Scientist: The target is the ASCH domain-containing protein from Methanocella paludicola: MLRAIGMVDESVEKMWKDYLKSAGVSSATYTAWQFGRTPEVADELAALVIEGRKRATTGLAFEYELEGEPLPKKGDLSIVLGGDGRARCIIRTTSVRIMPFGDVPEEFAWKEGEDDRSLRSWREVHERVFTLDCESIGRKFGPDMQVVCEEFEVVFQ

The starting minibinder is: MTKEEKIEKSLEKYSEIYLEGVNIYEDDEGKIKYIEVPLPRLGGNPKWRRFESEDGLDEFVEFAVKNTGLPKEEFMKFFKEKLKEKKKEKKK

Colleague: All the structures and binding effects we discuss are predicted, not measured.

Scientist: How would you categorise the first trial, Gly43Asp in the binder?

Colleague: Affinity-enhancing, by prediction, so it carries forward. This loop glycine only grazes target Arg37 and Asp133, whereas aspartate rests against Arg37, plausibly favoured by its positive charge. Binder Asn45 also gains a hydrogen bond to Arg37's backbone, and binder Arg49 a salt bridge with target Glu69, although binder Tyr34 and Glu36 lose some packing.

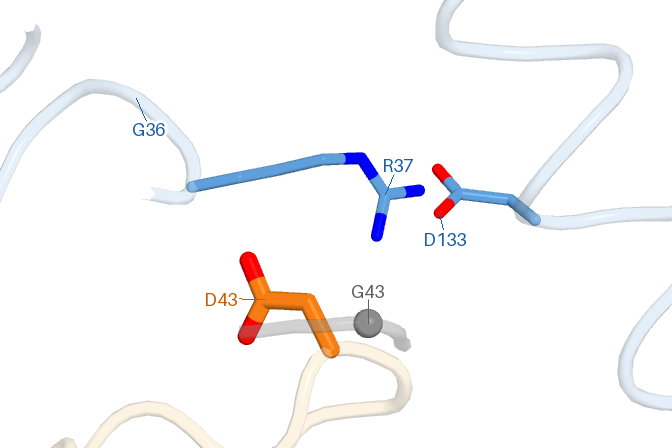
Gly43Asp near target Gly36, Arg37 and Asp133, with the old side chain gray, the new one orange and target residues blue. Each close-up shows one of several predicted models, with close polar atoms joined by dashes; the text counts only contacts that most of the models share.

Scientist: Does Arg41Leu/Trp48Arg/Arg49Lys weaken the interaction?

Colleague: Yes, severely, in the prediction: no reliable complex emerges. In the best design so far, Arg41 on strand 2 meets target Glu67. On strand 3, Trp48 covers target Gly6 and Val8 and pairs its backbone with Ala32, while Arg49 bridges to target Glu69. Replacing an aromatic ring with a charge at that nonpolar patch looks costly, but the changes aren't separated.

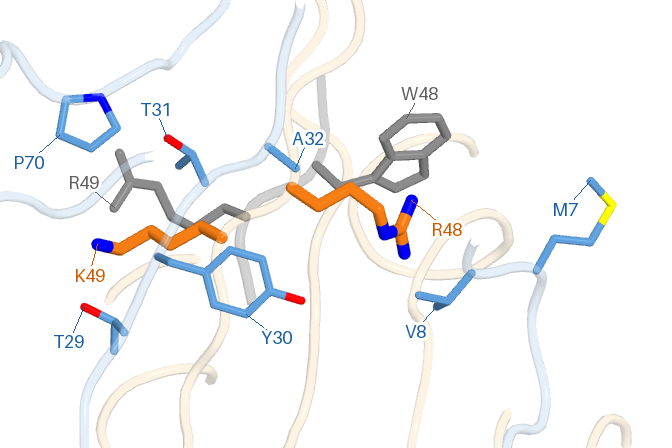
Trp48Arg and Arg49Lys near target Val8, Thr31, Ala32 and Pro70.

Scientist: Is Gly21Asp/Asp43Tyr/Lys87Met harmful or helpful?

Colleague: Very harmful, apparently, as the model cannot place the binder with confidence. Gly21 in helix 1 and Lys87 in helix 3 have no lasting target contact. Tyrosine removes the negative charge beside target Arg37 and adds bulk, though the helix changes could also disturb the binder's fold.

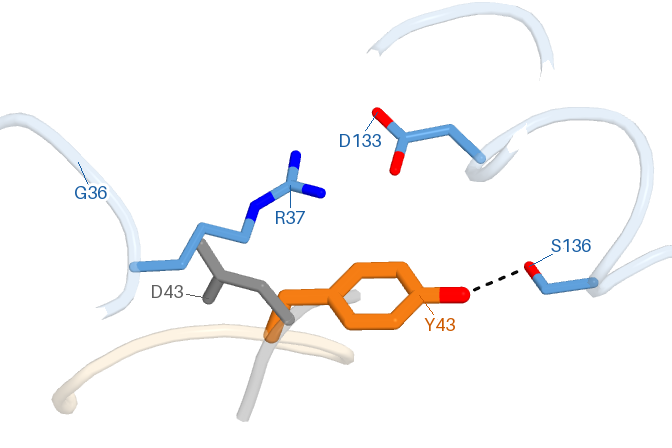
Asp43Tyr near target Gly36, Arg37, Asp133 and Ser136.

Scientist: Would you expect Asp43Gly/Pro46Leu/Ser53Asn to destabilise the complex?

Colleague: Yes, it is predicted to be greatly destabilised, with no dependable binding arrangement. Glycine gives up the side chain lying against target Arg37. Pro46 on strand 3 and Ser53 in a loop only brush the target. Since the starting design docks with Gly43, that reversal alone seems an incomplete explanation.

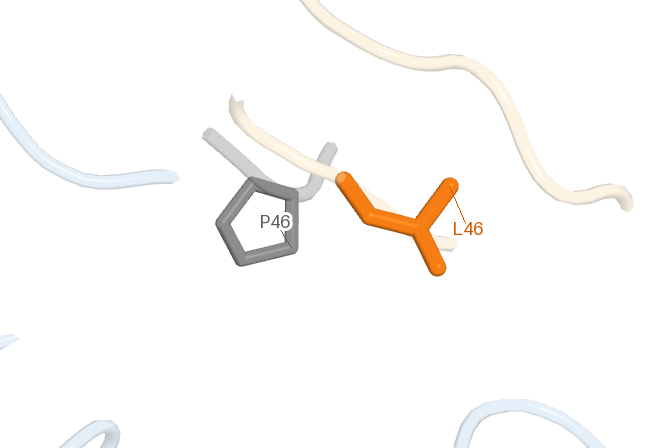
Pro46Leu laid onto the earlier design's pose, with no target residue close enough to draw.

Scientist: Where does Asn23Ile/Arg41Asn/Glu52Phe fall?

Colleague: It is predicted to be strongly affinity-reducing, and the binder's position becomes uncertain. Asn23 on strand 1 has no regular target contact. Asparagine at 41 removes a long, positive side chain beside target Glu67, and phenylalanine cannot reproduce the side-chain hydrogen bonding of Glu52, on strand 3, with target Trp16. Either loss could matter.

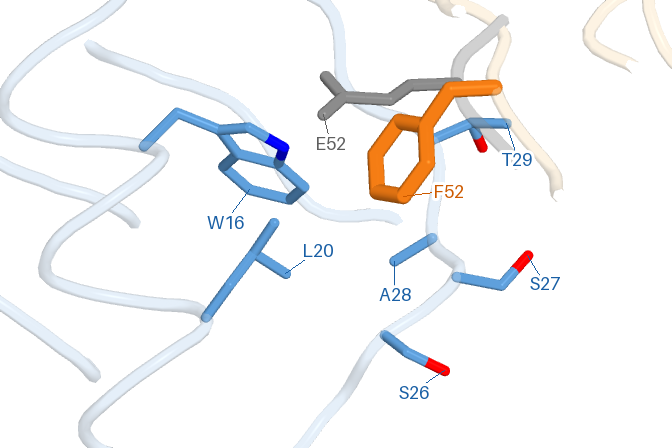
Glu52Phe near target Trp16, Leu20, Ala28 and Thr29.

Scientist: Does Leu42Ile weaken the interaction?

Colleague: No, the modelled interaction is essentially unaffected, and leucine stays. This loop residue lies against target Glu63 and Leu66. Isoleucine keeps Glu63 and a backbone hydrogen bond to Glu67, trading Leu66 for Asp133 and Ile137, while binder Arg49 loses its salt bridge. The site seems to accept either hydrophobic shape.

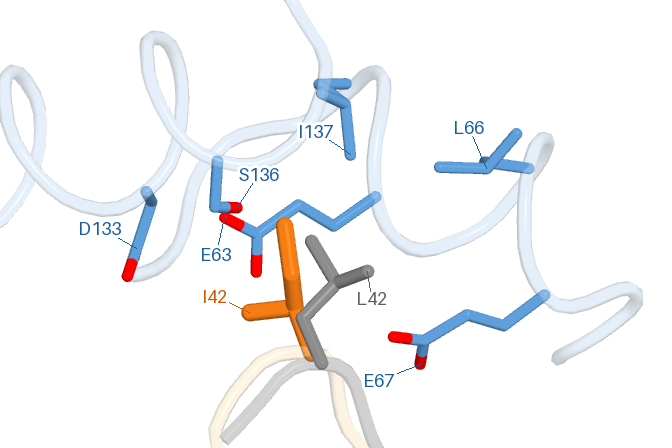
Leu42Ile among target Glu63, Leu66, Glu67, Asp133 and Ile137.

Scientist: Does Glu20Asp/Leu39Pro/Asp43Gly help or harm?

Colleague: It apparently does great harm, leaving no credible predicted complex. Glu20 in helix 1 has no stable target contact here, but Leu39 on strand 2 leans on target Glu69. Proline lacks a backbone NH and may distort that strand, while glycine again removes the side chain facing target Arg37. Their effects can't be disentangled.

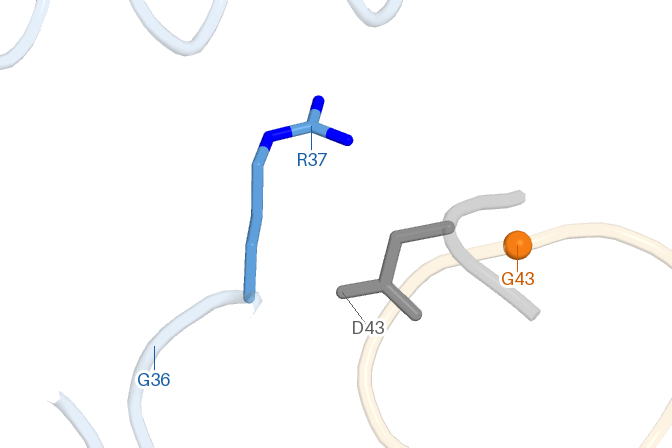
Asp43Gly laid onto the earlier design's pose, near target Gly36 and Arg37.

Scientist: Would you expect Ile17Asp/Arg49Tyr/Asn67Val to destabilise the complex?

Colleague: No, the model suggests it is stabilised, and this becomes the best design so far. On strand 3, Tyr49 keeps the contact with target Thr31 and replaces the salt bridge to Glu69 with packing and a hydrogen bond, which its ring and hydroxyl can supply together. In helix 2, Val67 gives up a hydrogen bond to target Gly68's backbone. Position 17 in helix 1 stays off the interface.

The binder also shifts, so that its Arg41 forms a salt bridge with target Glu63, and its Leu42 backbone bonds to Glu63 instead of Glu67. The credit belongs to the combination.

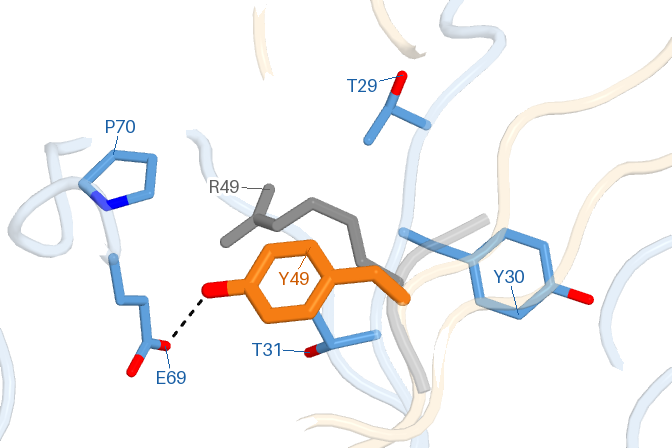
Arg49Tyr near target Thr31, Glu69 and Pro70.

Scientist: How would you classify Arg41Lys?

Colleague: As affinity-reducing, according to the prediction. Arginine on strand 2 bridges target Glu63 and Glu69, whereas lysine pairs with Glu67 and Glu69. Binder Leu42's backbone bond also returns to Glu67. The charge is conserved, so arginine's longer reach and broader tip may be what helps in this design.

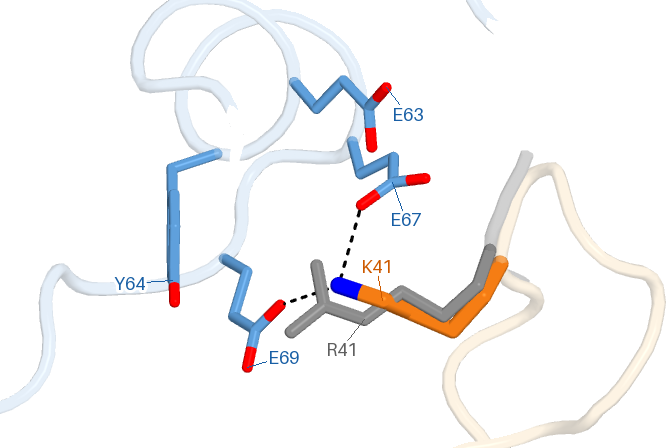
Arg41Lys near target Glu63, Glu67 and Glu69.

Scientist: Does Arg50Gln/Glu52Met/Asp55Met weaken the interaction?

Colleague: Yes, drastically, in the model, which finds no convincing fit. Arg50 and Glu52 pair strand 3's backbone with target Tyr30 and Ala28. Both also lie against Tyr30, and Glu52 against Trp16, so their side chains may support that pairing. Asp55 in helix 2 scarcely reaches target Ala28. No single change can be blamed.

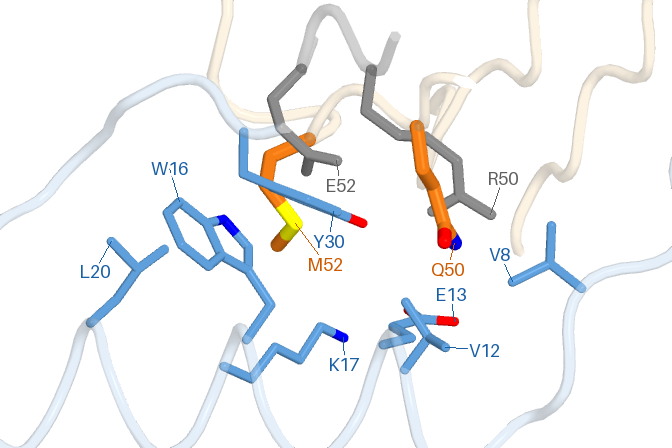
Glu52Met and Arg50Gln near target Glu13, Trp16 and Tyr30.

Scientist: Is Glu52Lys harmful or helpful?

Colleague: Very harmful, it appears, with no trustworthy complex predicted. This isolates position 52, where glutamate sits against target Trp16, Ala28 and Tyr30. Lysine could in principle make the same backbone bond, so the side chain seems important, perhaps as a hydrogen-bond acceptor. That would also fit the poor predictions for variants carrying phenylalanine or methionine here.

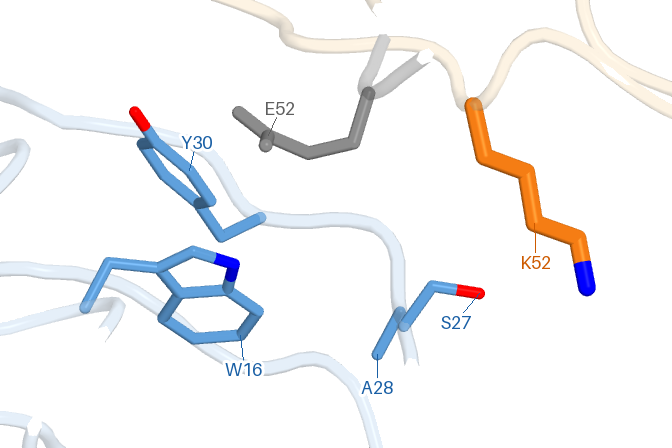
Glu52Lys near target Trp16, Ser27, Ala28 and Tyr30.

Scientist: Would you expect Pro46Leu/Glu59Asp/Lys66Glu to destabilise the complex?

Colleague: No, the computed complex is likely stabilised, and all three changes carry forward. Proline only skims target Ala32 and Trp33, whereas Leu46 reaches Ile5, a natural hydrophobic partner. In helix 2, Asp59 preserves the hydrogen bond to target Thr29, and Glu66 settles against Pro70, which lysine hardly meets. Binder Glu36 regains packing with target Val8, although binder Glu52 now sits near the like charge of target Glu13.

Pro46Leu also appears in a combination that fares badly, so its effect evidently depends on, or is masked by, the accompanying changes.

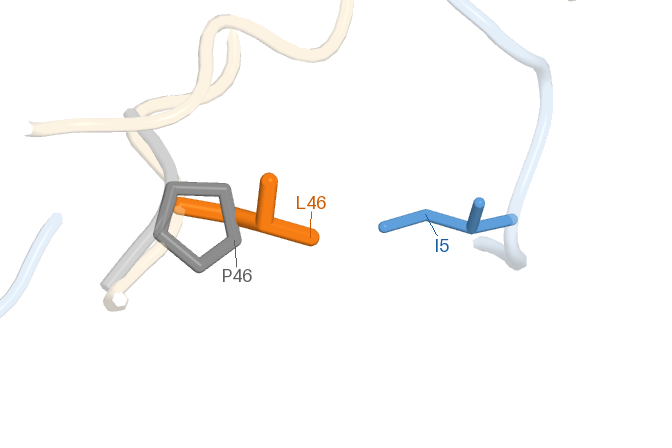
Pro46Leu beside target Ile5.

Scientist: Which category fits Gly21Asp/Glu36Gln/Glu85Lys?

Colleague: Affinity-reducing, as computed. On strand 2, Gln36 still touches target Val8 but exchanges glutamate's hydrogen bond to that backbone for one to Tyr30. Asp21 in helix 1 only grazes the target, and position 85 in helix 3 stays clear. Binder Trp48 loses packing with target Ala32, and binder Glu52 with target Trp16. These losses may outweigh a new salt bridge from binder Arg50 to target Glu13.

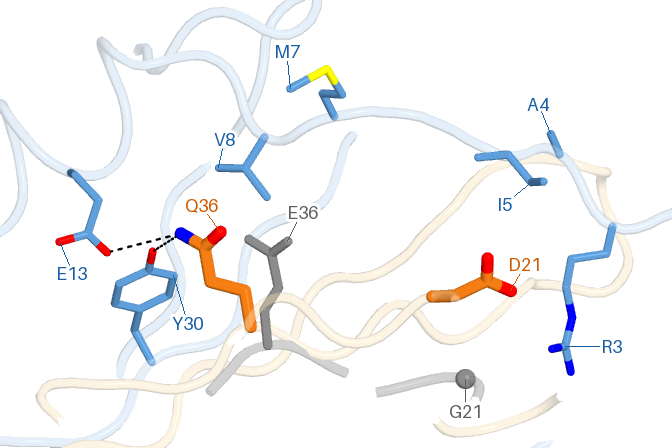
Glu36Gln and Gly21Asp near target Arg3, Ile5, Val8 and Tyr30.

Scientist: Does Arg41Lys weaken the interaction in the best design so far?

Colleague: No, predicted binding is essentially unchanged, and arginine stays. Lysine again swaps target Glu63 for Glu67 while keeping Glu69, and binder Leu42's backbone bond follows. The contacts don't explain why a similar swap is costly earlier and neutral here, so any advantage of arginine seems to depend on context.

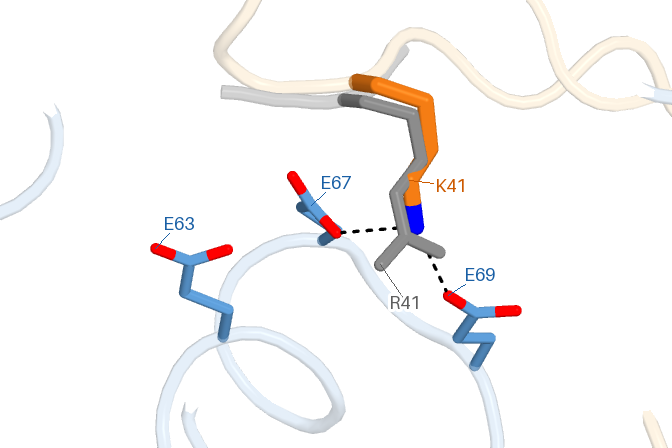
Arg41Lys beside target Glu63, Glu67 and Glu69.

Scientist: Is Glu36Asp/Asp43Leu/Leu46Met helpful or harmful?

Colleague: Apparently very harmful, since the prediction settles on no clear binding mode. The shorter Asp36 may not reach target Val8's backbone, Leu43 removes the charge beside target Arg37, and Met46 alters the side chain meeting target Ile5. Any of these could contribute.

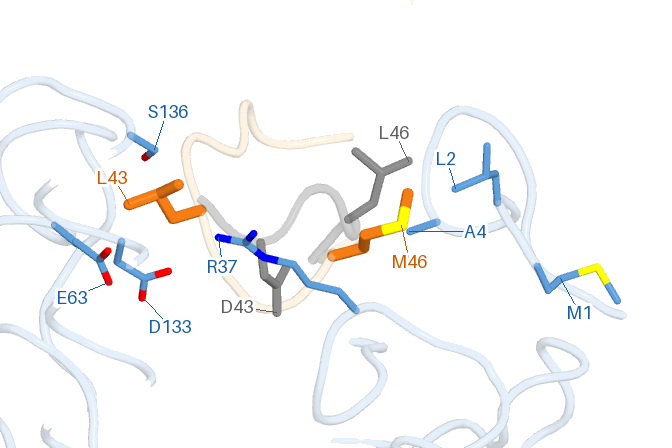
Asp43Leu and Leu46Met near target Leu2, Ala4, Arg37 and Asp133.

Scientist: Would you expect Phe51Gln to destabilise the complex?

Colleague: Yes, markedly, going by the prediction. Both side chains on strand 3 contact target Thr29, but with glutamine the binder shifts. Despite new contacts elsewhere, binder Arg41 and Leu42 lose their bonds to target Glu63, and binder Glu36 its packing with target Val8. The hydrophobic ring may hold the strand in position in a way a flexible, polar amide cannot.

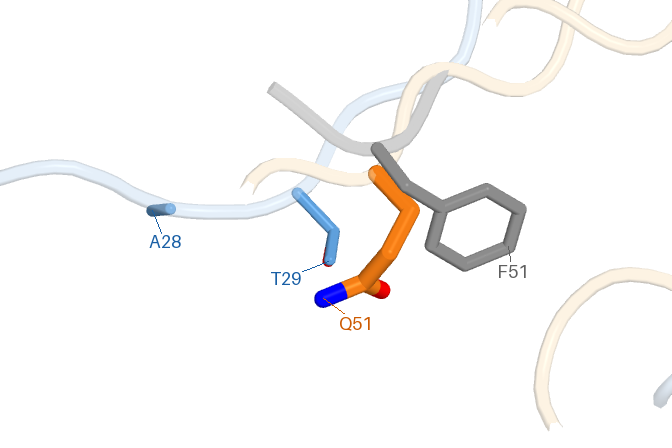
Phe51Gln near target Ala28 and Thr29.

Scientist: How would you categorise Leu39Ile/Lys77Glu/Lys90Glu?

Colleague: Affinity-neutral in the model, so it isn't adopted. On strand 2, isoleucine touches target Glu67 where leucine touches Glu69. Binder Arg41 and Leu42 also move from target Glu63 towards Glu67, apparently a fairly even trade. Both charge reversals lie in helix 3 and make no persistent target contact.

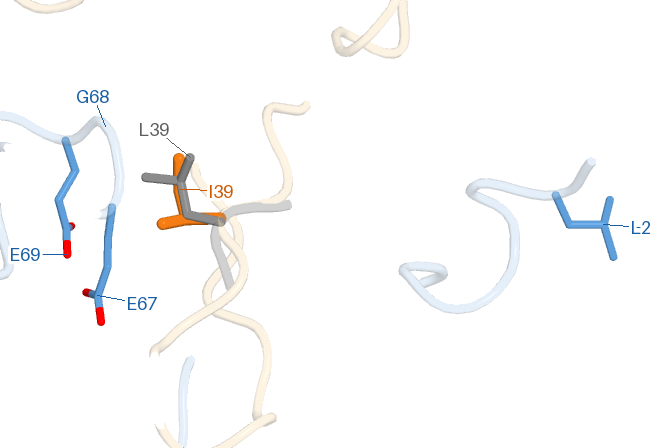
Leu39Ile near target Glu67, Gly68 and Glu69.

Scientist: Does Arg50Glu weaken the interaction?

Colleague: Yes, the predicted loss is large, and no well-defined complex remains. Arginine on strand 3 lies along target Tyr30 and pairs with its backbone. Glutamate is shorter and brings negative charge near target Glu13 and binder Glu52, so poorer packing and repulsion are plausible causes. The earlier glutamine would also shorten this side chain and remove its positive charge.

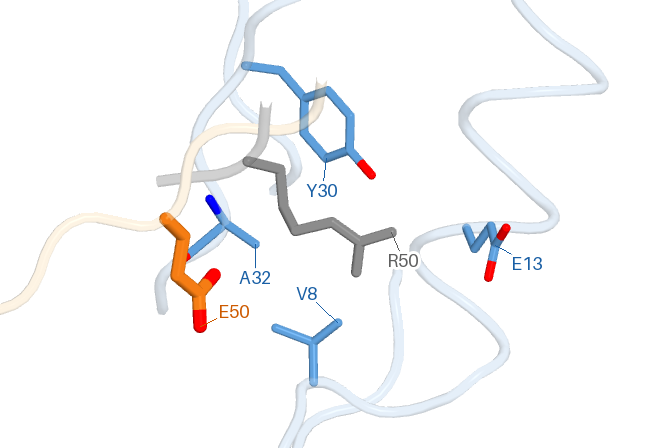
Arg50Glu laid onto the earlier design's pose, near target Val8, Glu13, Tyr30 and Ala32.

Scientist: Which design is best overall?

Colleague: The one carrying Ile17Asp/Gly43Asp/Pro46Leu/Arg49Tyr/Glu59Asp/Lys66Glu/Asn67Val. It is predicted to bind far better than the start, with a confidently modelled interface. Its sequence is: MTKEEKIEKSLEKYSEDYLEGVNIYEDDEGKIKYIEVPLPRLDGNLKWYRFESEDGLDDFVEFAVEVTGLPKEEFMKFFKEKLKEKKKEKKK

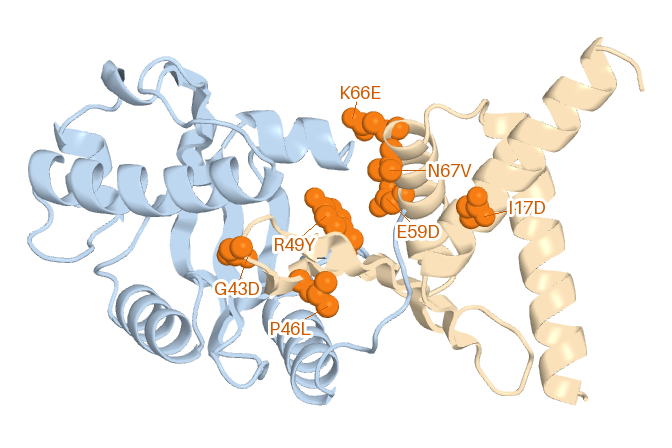
The whole final complex, with the target pale blue, the binder pale orange and side chains that differ from the start as orange spheres.

Scientist: What does this target want from a binder?

Colleague: The predictions favour a strand whose backbone pairs with target Ala28, Tyr30 and Ala32, through binder positions 52, 50 and 48. Single changes give the clearest support to a long, positive Arg50, an aromatic Phe51 and an acidic Glu52. Trp48 over target Gly6 to Val8, Leu46 against Ile5 and Tyr49 beside Thr31 and Glu69 also belong to the favoured interface, though none is tested alone.

Around that strand, the models favour positive side chains at binder 41 and 47 for the target's acidic patch from Glu63 to Glu69, with arginine the safer choice at 41. Binder 42 takes leucine or isoleucine, and aspartate at 43 suits target Arg37. Binder Glu36 and Asp59 supply hydrogen bonds to target Val8 and Thr29, while binder Phe63 and Glu66 meet target Pro70.

The predictions argue against reversing the charge at binder 50 or 52, or replacing the ring at 51 with a polar amide. Less certainly, because the changes come in groups, they discourage proline in strand 2, replacing Trp48 or Glu36, and giving up the charge at 41 or 43.